# A minibinder against an Oenococcus oeni MmcQ/YjbR protein

The target is an MmcQ/YjbR family DNA-binding protein from Oenococcus oeni, or possibly one domain of it.

Target sequence: MDFEFKKEIIDFGKSLPNAKIYWRNDWQLLYFDLAGHFFALMTQKYLTFKNLPSTNLELREIYPFIIPGFHVNKKHWNSIVLDKAQGKISLIELQGLLKGSYKCVYNQLPKKTKLQFLSSSKKEPK

Its binding site consists mostly of strands and loops, where aromatic side chains mix with polar and charged ones. A 77-residue minibinder meets it through an N-terminal loop, helix 1 and helix 3.

Starting binder: SDPDFYMLYDAMEKLSPEDRARAEPVVRAIKRGQLSEEVEQKMYDFAEDLQNGDMSDDTRRKFADVMRSAKRELLRQ

Predicted complex (target, then binder):
């Protein structure tokens, strides 16, 4: 598996407003954090991300390397098998999925948290 | 080795000690495959509600419902 492929995913996640990415030793994964809520989880093998239930079903039909998320709500979370996805999905499309997951989590944050983000940065996530 | 059941443990961390004590046997039963798919889905719906925000009245109702449903199934076994 290409180190640069994983690095591109991590760098894009770090670029999202108020996102923090850190190793969770208790979970043995990279935790993609927005205000204490994960919008993605990355292991050596999987990237887990959120989307609408209908979109999750469509993605699994299109891509054999996208499967229902393990140990999460399978209605809302898919996992990408990273070594099988490399070279078979564009980096731009993968970044769009990660940004979509970020937006799903952002939209469900408490109103107070969203207002704090707007007042400090004067930006909303794109 | 990946830790099992990420979303359930995330929810447990966000519960009061009293609620966590109620949920622990339910999570254990899910890990052992002792509950129906319906009750497991209810538990994941609850856990994701906690991940998405503070405990609302609706989330508290989901918690009470899944605890009640799990207890009923476990007593039946």

All structures and binding changes described here are computational predictions, not experimental observations. Each variant makes one mutation in the template, meaning the best binder design up to that point.

## The N-terminal loop and the contacts around target Asn73

Asp4Leu, compared with the starting template, is predicted to reduce affinity for the target. Asp4, in the binder's N-terminal loop, rests against target His71; with leucine there, the complex cannot be placed reliably. A hydrophobic side chain may be a poor fit for this loop, and Asp4 stays.

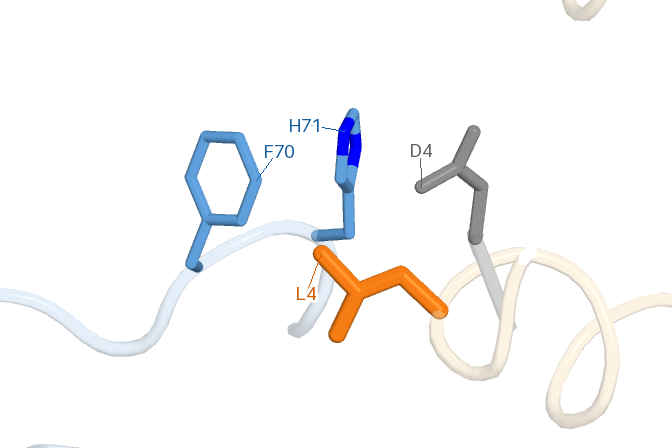
Asp4Leu beside target Phe70 and His71, with the old side chain in gray, the new one in orange and target residues in blue. Dashes in these pictures mark polar contacts in a single prediction; a bond that most other predictions lack is treated as absent in the text.

Our calculations indicate that Glu48Asp, in helix 3, strongly favors complex formation. Glutamate forms a salt bridge with target Lys50 and hydrogen bonds with target Asn73, His76 and Trp77. The shorter aspartate keeps only Asn73 and His76 as partners. Some contacts lapse elsewhere, but binder Asp2 now engages target Phe70 and His71, so the gain may come from a better overall seating of the binder. This variant becomes the template.

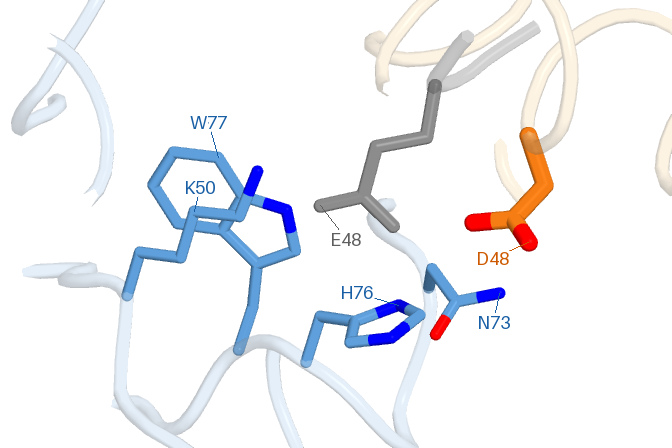
Glu48Asp with target Lys50, Asn73, His76 and Trp77.

In terms of predicted binding, Met7Asn in helix 1 makes the binder superior to the template. Methionine lies against target Val72 and Asn73. Asparagine still touches Val72 and hydrogen-bonds to the Asn73 backbone, suggesting that a small amide suits this loop's exposed main chain. The mutation is carried forward.

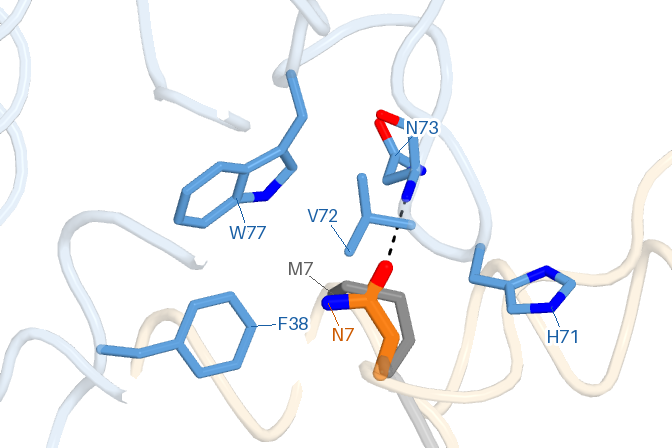
Met7Asn near target Phe38, Val72 and Asn73.

## The surfaces around target Phe38 and His71

Gln51Ile, in helix 3, is predicted to reduce affinity sharply relative to the template. Glutamine lies against target Phe38 and Trp77, whereas isoleucine finds no lasting contact. Its shape, branched close to the backbone, may keep it from reaching these rings.

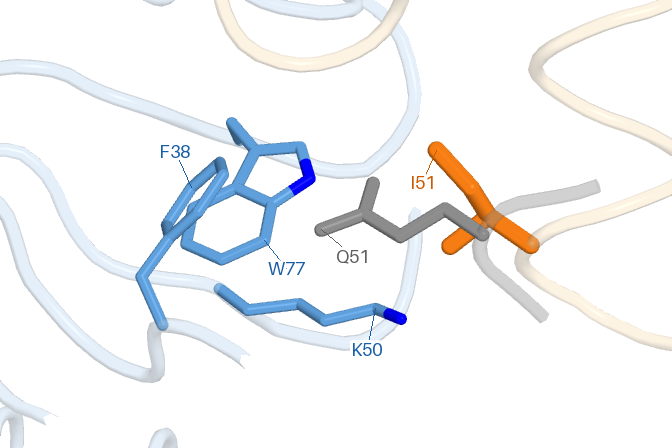
Gln51Ile with target Phe38, Lys50 and Trp77.

The calculations indicate that Gln51Asn strongly disfavors complex formation. The new residue hydrogen-bonds through its backbone to target His37 but leaves Phe38 and Trp77, and binder Pro3 loses its bond to target His71. Keeping the amide on a shorter side chain is apparently not enough.

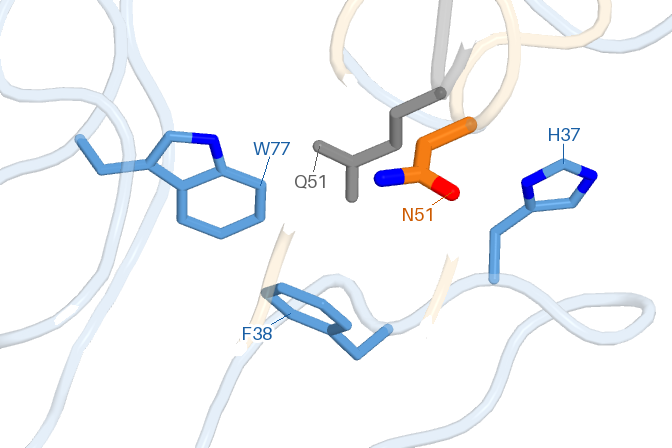
Gln51Asn with target His37, Phe38 and Trp77.

For modelled binding, Tyr6Asn in helix 1 leaves the binder far inferior to the template. Tyrosine nestles among target Trp27, Leu29, Leu41, His71 and Val72, and no dependable complex emerges without it. A small polar group probably cannot cover this largely hydrophobic patch.

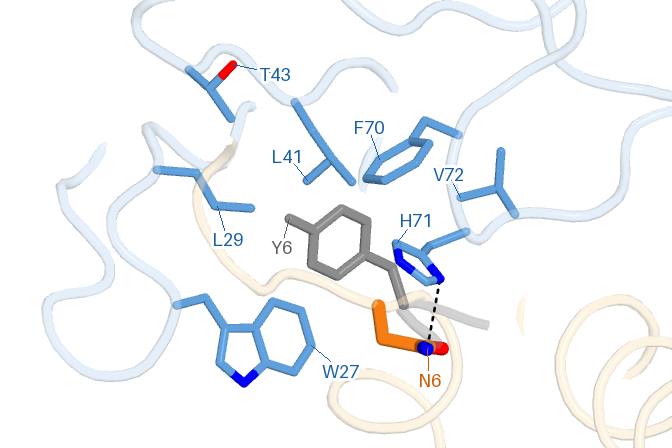
Tyr6Asn among target Trp27, Leu29, Leu41, His71 and Val72.

Asn7Pro is expected to lower affinity greatly. Proline touches target Phe38 and Val72 but gives up the hydrogen bond to the Asn73 backbone. That loss, perhaps together with proline's constraint on helix geometry, may outweigh the added packing.

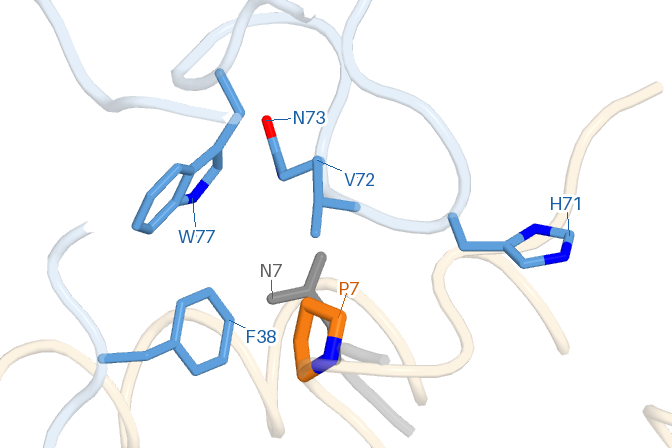
Asn7Pro near target Phe38, Val72 and Asn73.

By our calculations, Asp2Met in the N-terminal loop weighs heavily against complex formation. In the template, aspartate contacts target Phe70, hydrogen-bonds to His71 and forms a salt bridge with Lys74. Methionine lacks the carboxylate, which may be why the binder finds no convincing position on the target.

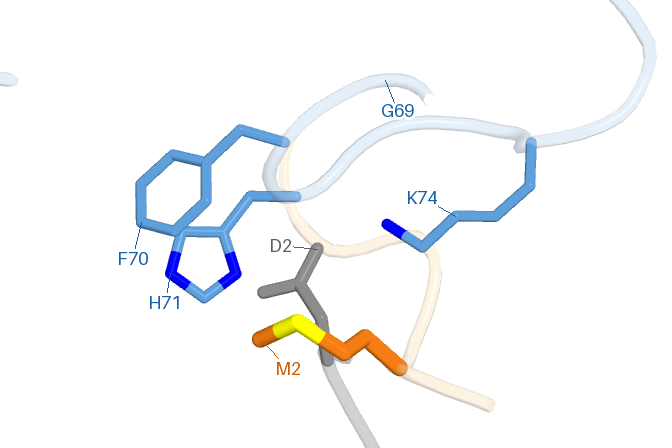
Asp2Met beside target Gly69, Phe70, His71 and Lys74.

In predicted binding, Gln51His makes the binder better than the template. Histidine retains the packing against target Phe38 and Trp77 and extends it to Val105. It also hydrogen-bonds to the Phe38 backbone and, through its own backbone, to target His37. A flat, polar ring seems able to serve both packing and bonding here. The template now includes His51.

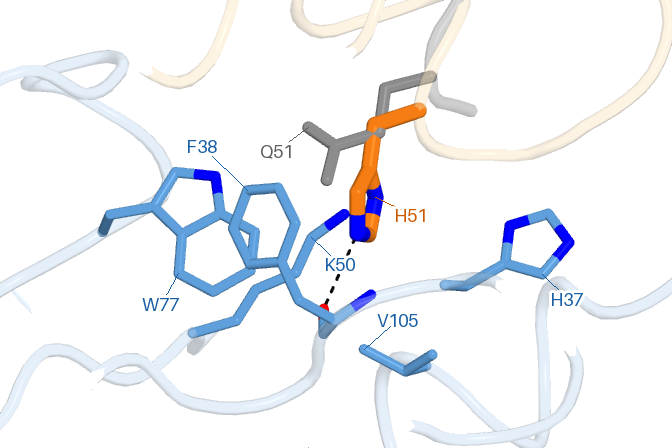
Gln51His among target His37, Phe38, Trp77 and Val105.

His51Ser, compared with this new template, is predicted to reduce affinity. Serine keeps the backbone hydrogen bond to target His37 but loses Phe38, Trp77 and Val105, probably because it is too small to reach them. Binder Asp45 and Asp48 also lose their bonds to target Asn73 and Trp77, respectively.

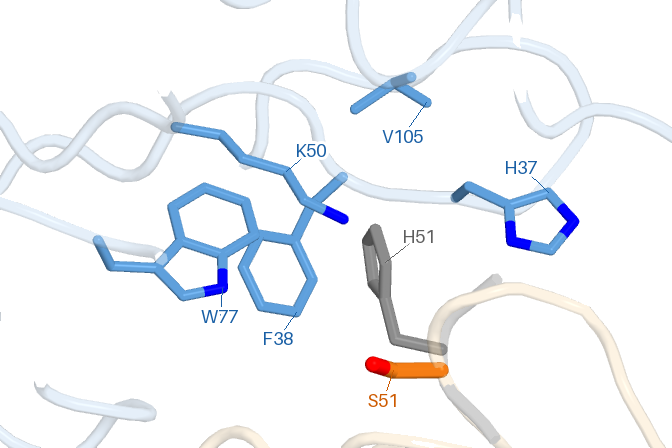
His51Ser among target His37, Phe38, Trp77 and Val105.

Our calculations indicate that Phe5Tyr, in helix 1, is neutral toward complex formation. Either residue leans on target His71 and shares a main-chain hydrogen bond with it, so the added hydroxyl appears to contribute little. The template keeps Phe5.

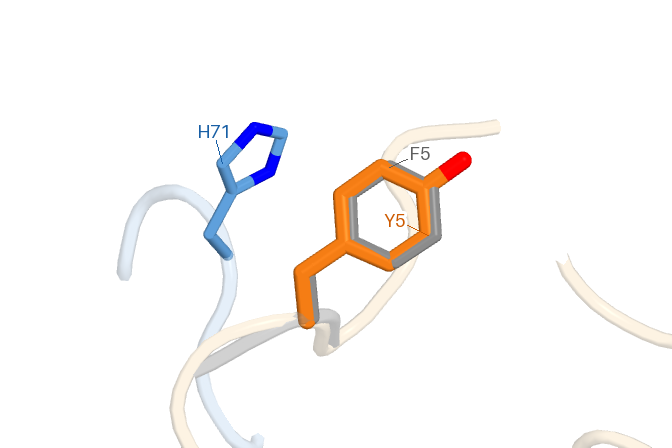
Phe5Tyr against target His71.

## Along helices 1 and 3

In terms of computed binding, Asp48Phe makes the binder much worse than the template. At this stage aspartate touches target Asn73 and hydrogen-bonds to His76 and Trp77. Phenylalanine yields no trustworthy complex, plausibly because it is bulky and cannot accept those bonds.

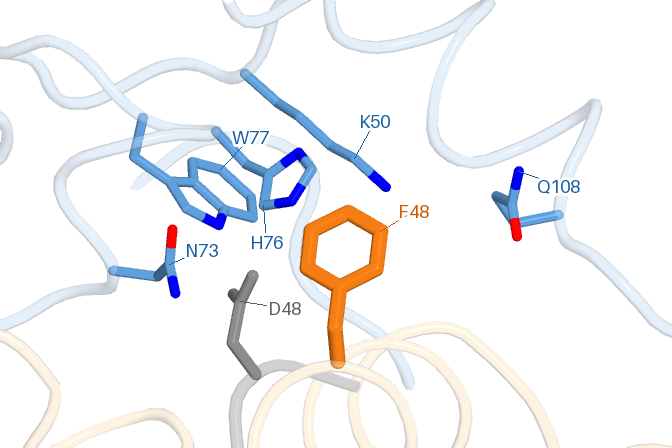
Asp48Phe with target Lys50, Asn73, His76 and Trp77.

Glu13Leu, in helix 1, is predicted to cut affinity substantially. Glutamate forms a salt bridge with target Arg24 while sitting near the like-charged Asp26. Leucine removes both attraction and repulsion, and the binder's placement becomes uncertain, suggesting that the salt bridge matters more.

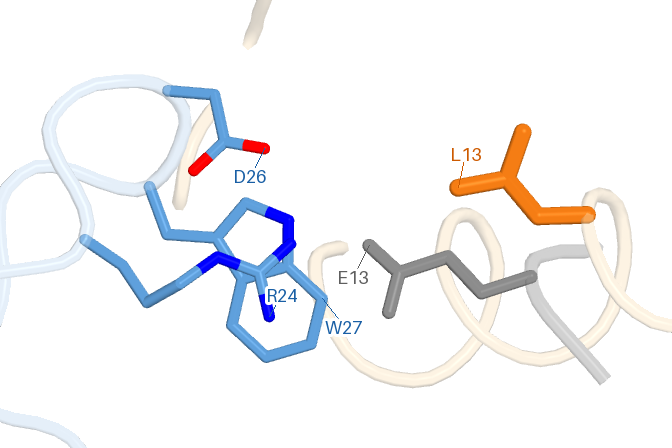
Glu13Leu near target Arg24, Asp26 and Trp27.

The calculations indicate that His51Leu strongly disfavors complex formation. Histidine's packing and hydrogen bonding around target Phe38 give way to a complex too uncertain to interpret. As with isoleucine, hydrophobic bulk alone seems a poor substitute.

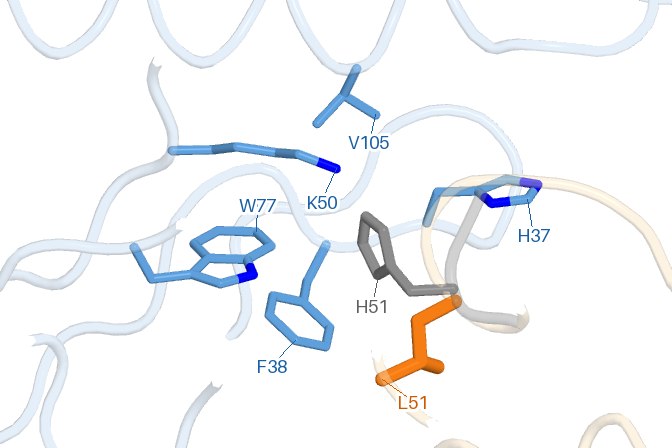
His51Leu, laid onto the template's pose, with target His37, Phe38, Trp77 and Val105.

For predicted binding, Lys14Leu in helix 1 puts the binder far below the template. Lysine hydrogen-bonds to the backbone of target Gly36, which a leucine side chain cannot do, and the variant has no well-defined bound arrangement. That contact alone does not clearly explain so large a drop.

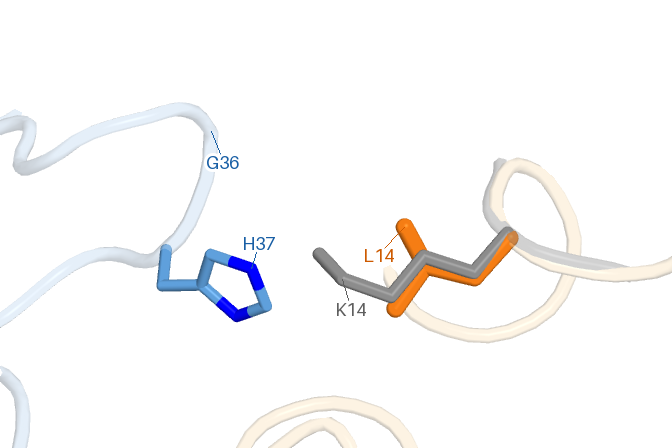
Lys14Leu, laid onto the template's pose, with target Gly36 and His37.

## The contacts near target Lys74 and Gln108

Asp4Ser is predicted to preserve the template's affinity. Aspartate now touches target Val72, bonds to the Asn73 backbone and forms a salt bridge with Lys74. Serine gives up Asn73 and Lys74 but stays against Val72 and bonds to its backbone. Taken with Asp4Leu, this suggests that small size and polarity matter more than charge. Asp4 is retained.

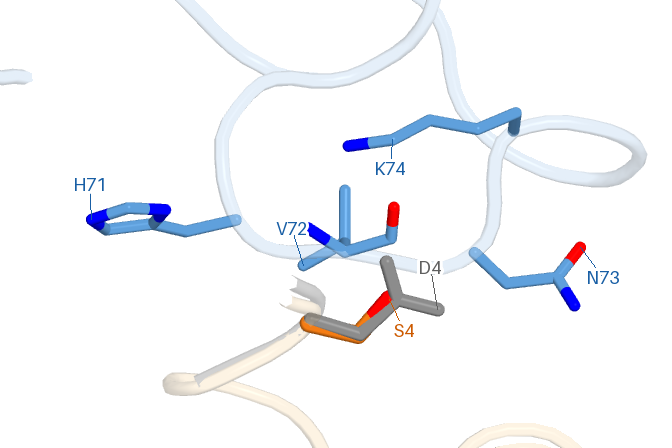
Asp4Ser beside target His71, Val72, Asn73 and Lys74.

Our calculations find Asn52Ser, in helix 3, roughly neutral toward complex formation. Asparagine hydrogen-bonds to target Lys50 and rests on Gln108. Serine does the same and also bonds to Gln108, with no evident benefit, so the template is unchanged.

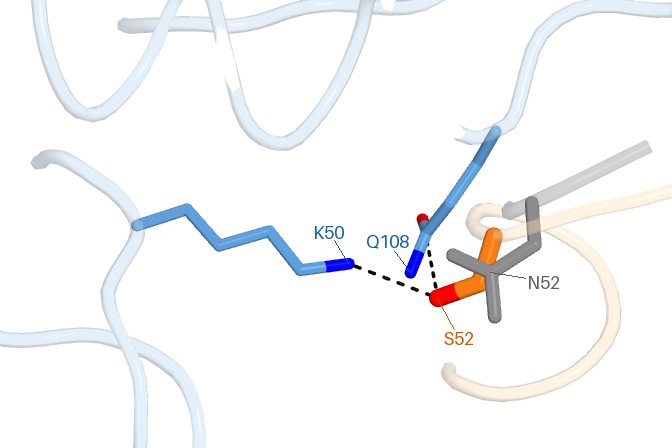
Asn52Ser with target Lys50 and Gln108.

In modelled binding, Asn52Thr leaves the binder on par with the template. Threonine stays against target Gln108 and trades the Lys50 hydrogen bond for one to the Gln108 backbone, while binder Lys14 shifts from target Gly36 to His37. These exchanges seem to balance, and Asn52 stays.

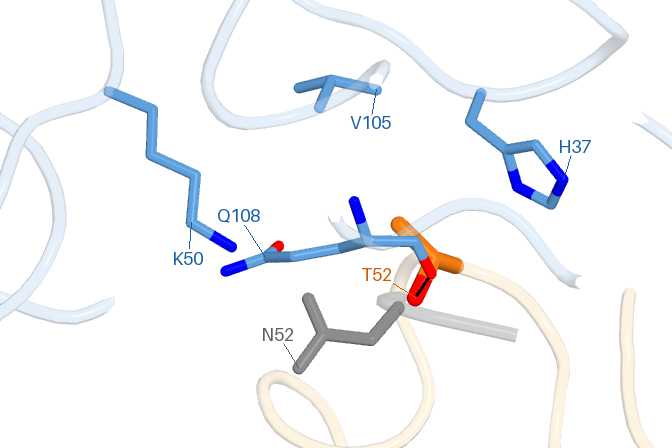
Asn52Thr with target His37, Lys50, Val105 and Gln108.

## The interface as a whole

The best design carries Met7Asn, Glu48Asp and Gln51His, and is predicted to bind far better than the starting binder, with a confidently modelled interface.

Final binder: SDPDFYNLYDAMEKLSPEDRARAEPVVRAIKRGQLSEEVEQKMYDFADDLHNGDMSDDTRRKFADVMRSAKRELLRQ

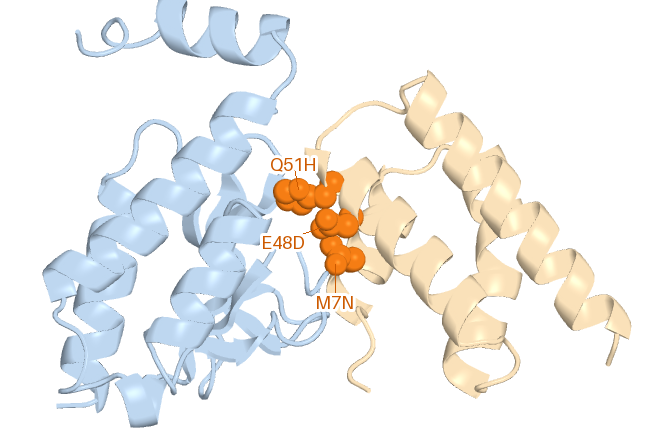
The final complex, with the target in pale blue, the binder in pale orange and side chains that differ from the start as orange spheres.

The predictions favor a binder that covers the target's hydrophobic patch with Tyr6 and meets the target loop from His71 to His76 with short polar side chains: Asp2, Asn7 and Asp48. At binder position 51 they favor histidine, which combines packing against target Phe38, Trp77 and Val105 with hydrogen bonding. They also favor keeping binder Glu13 opposite target Arg24, and binder Lys14 within reach of target Gly36.

There is predicted latitude for phenylalanine or tyrosine at binder position 5, and for small polar residues at 4 and 52. The changes to avoid are those that shrink position 6 or 51, put proline at 7, or replace the polar side chains at 2, 4, 13, 14, 48 or 51 with hydrophobic ones.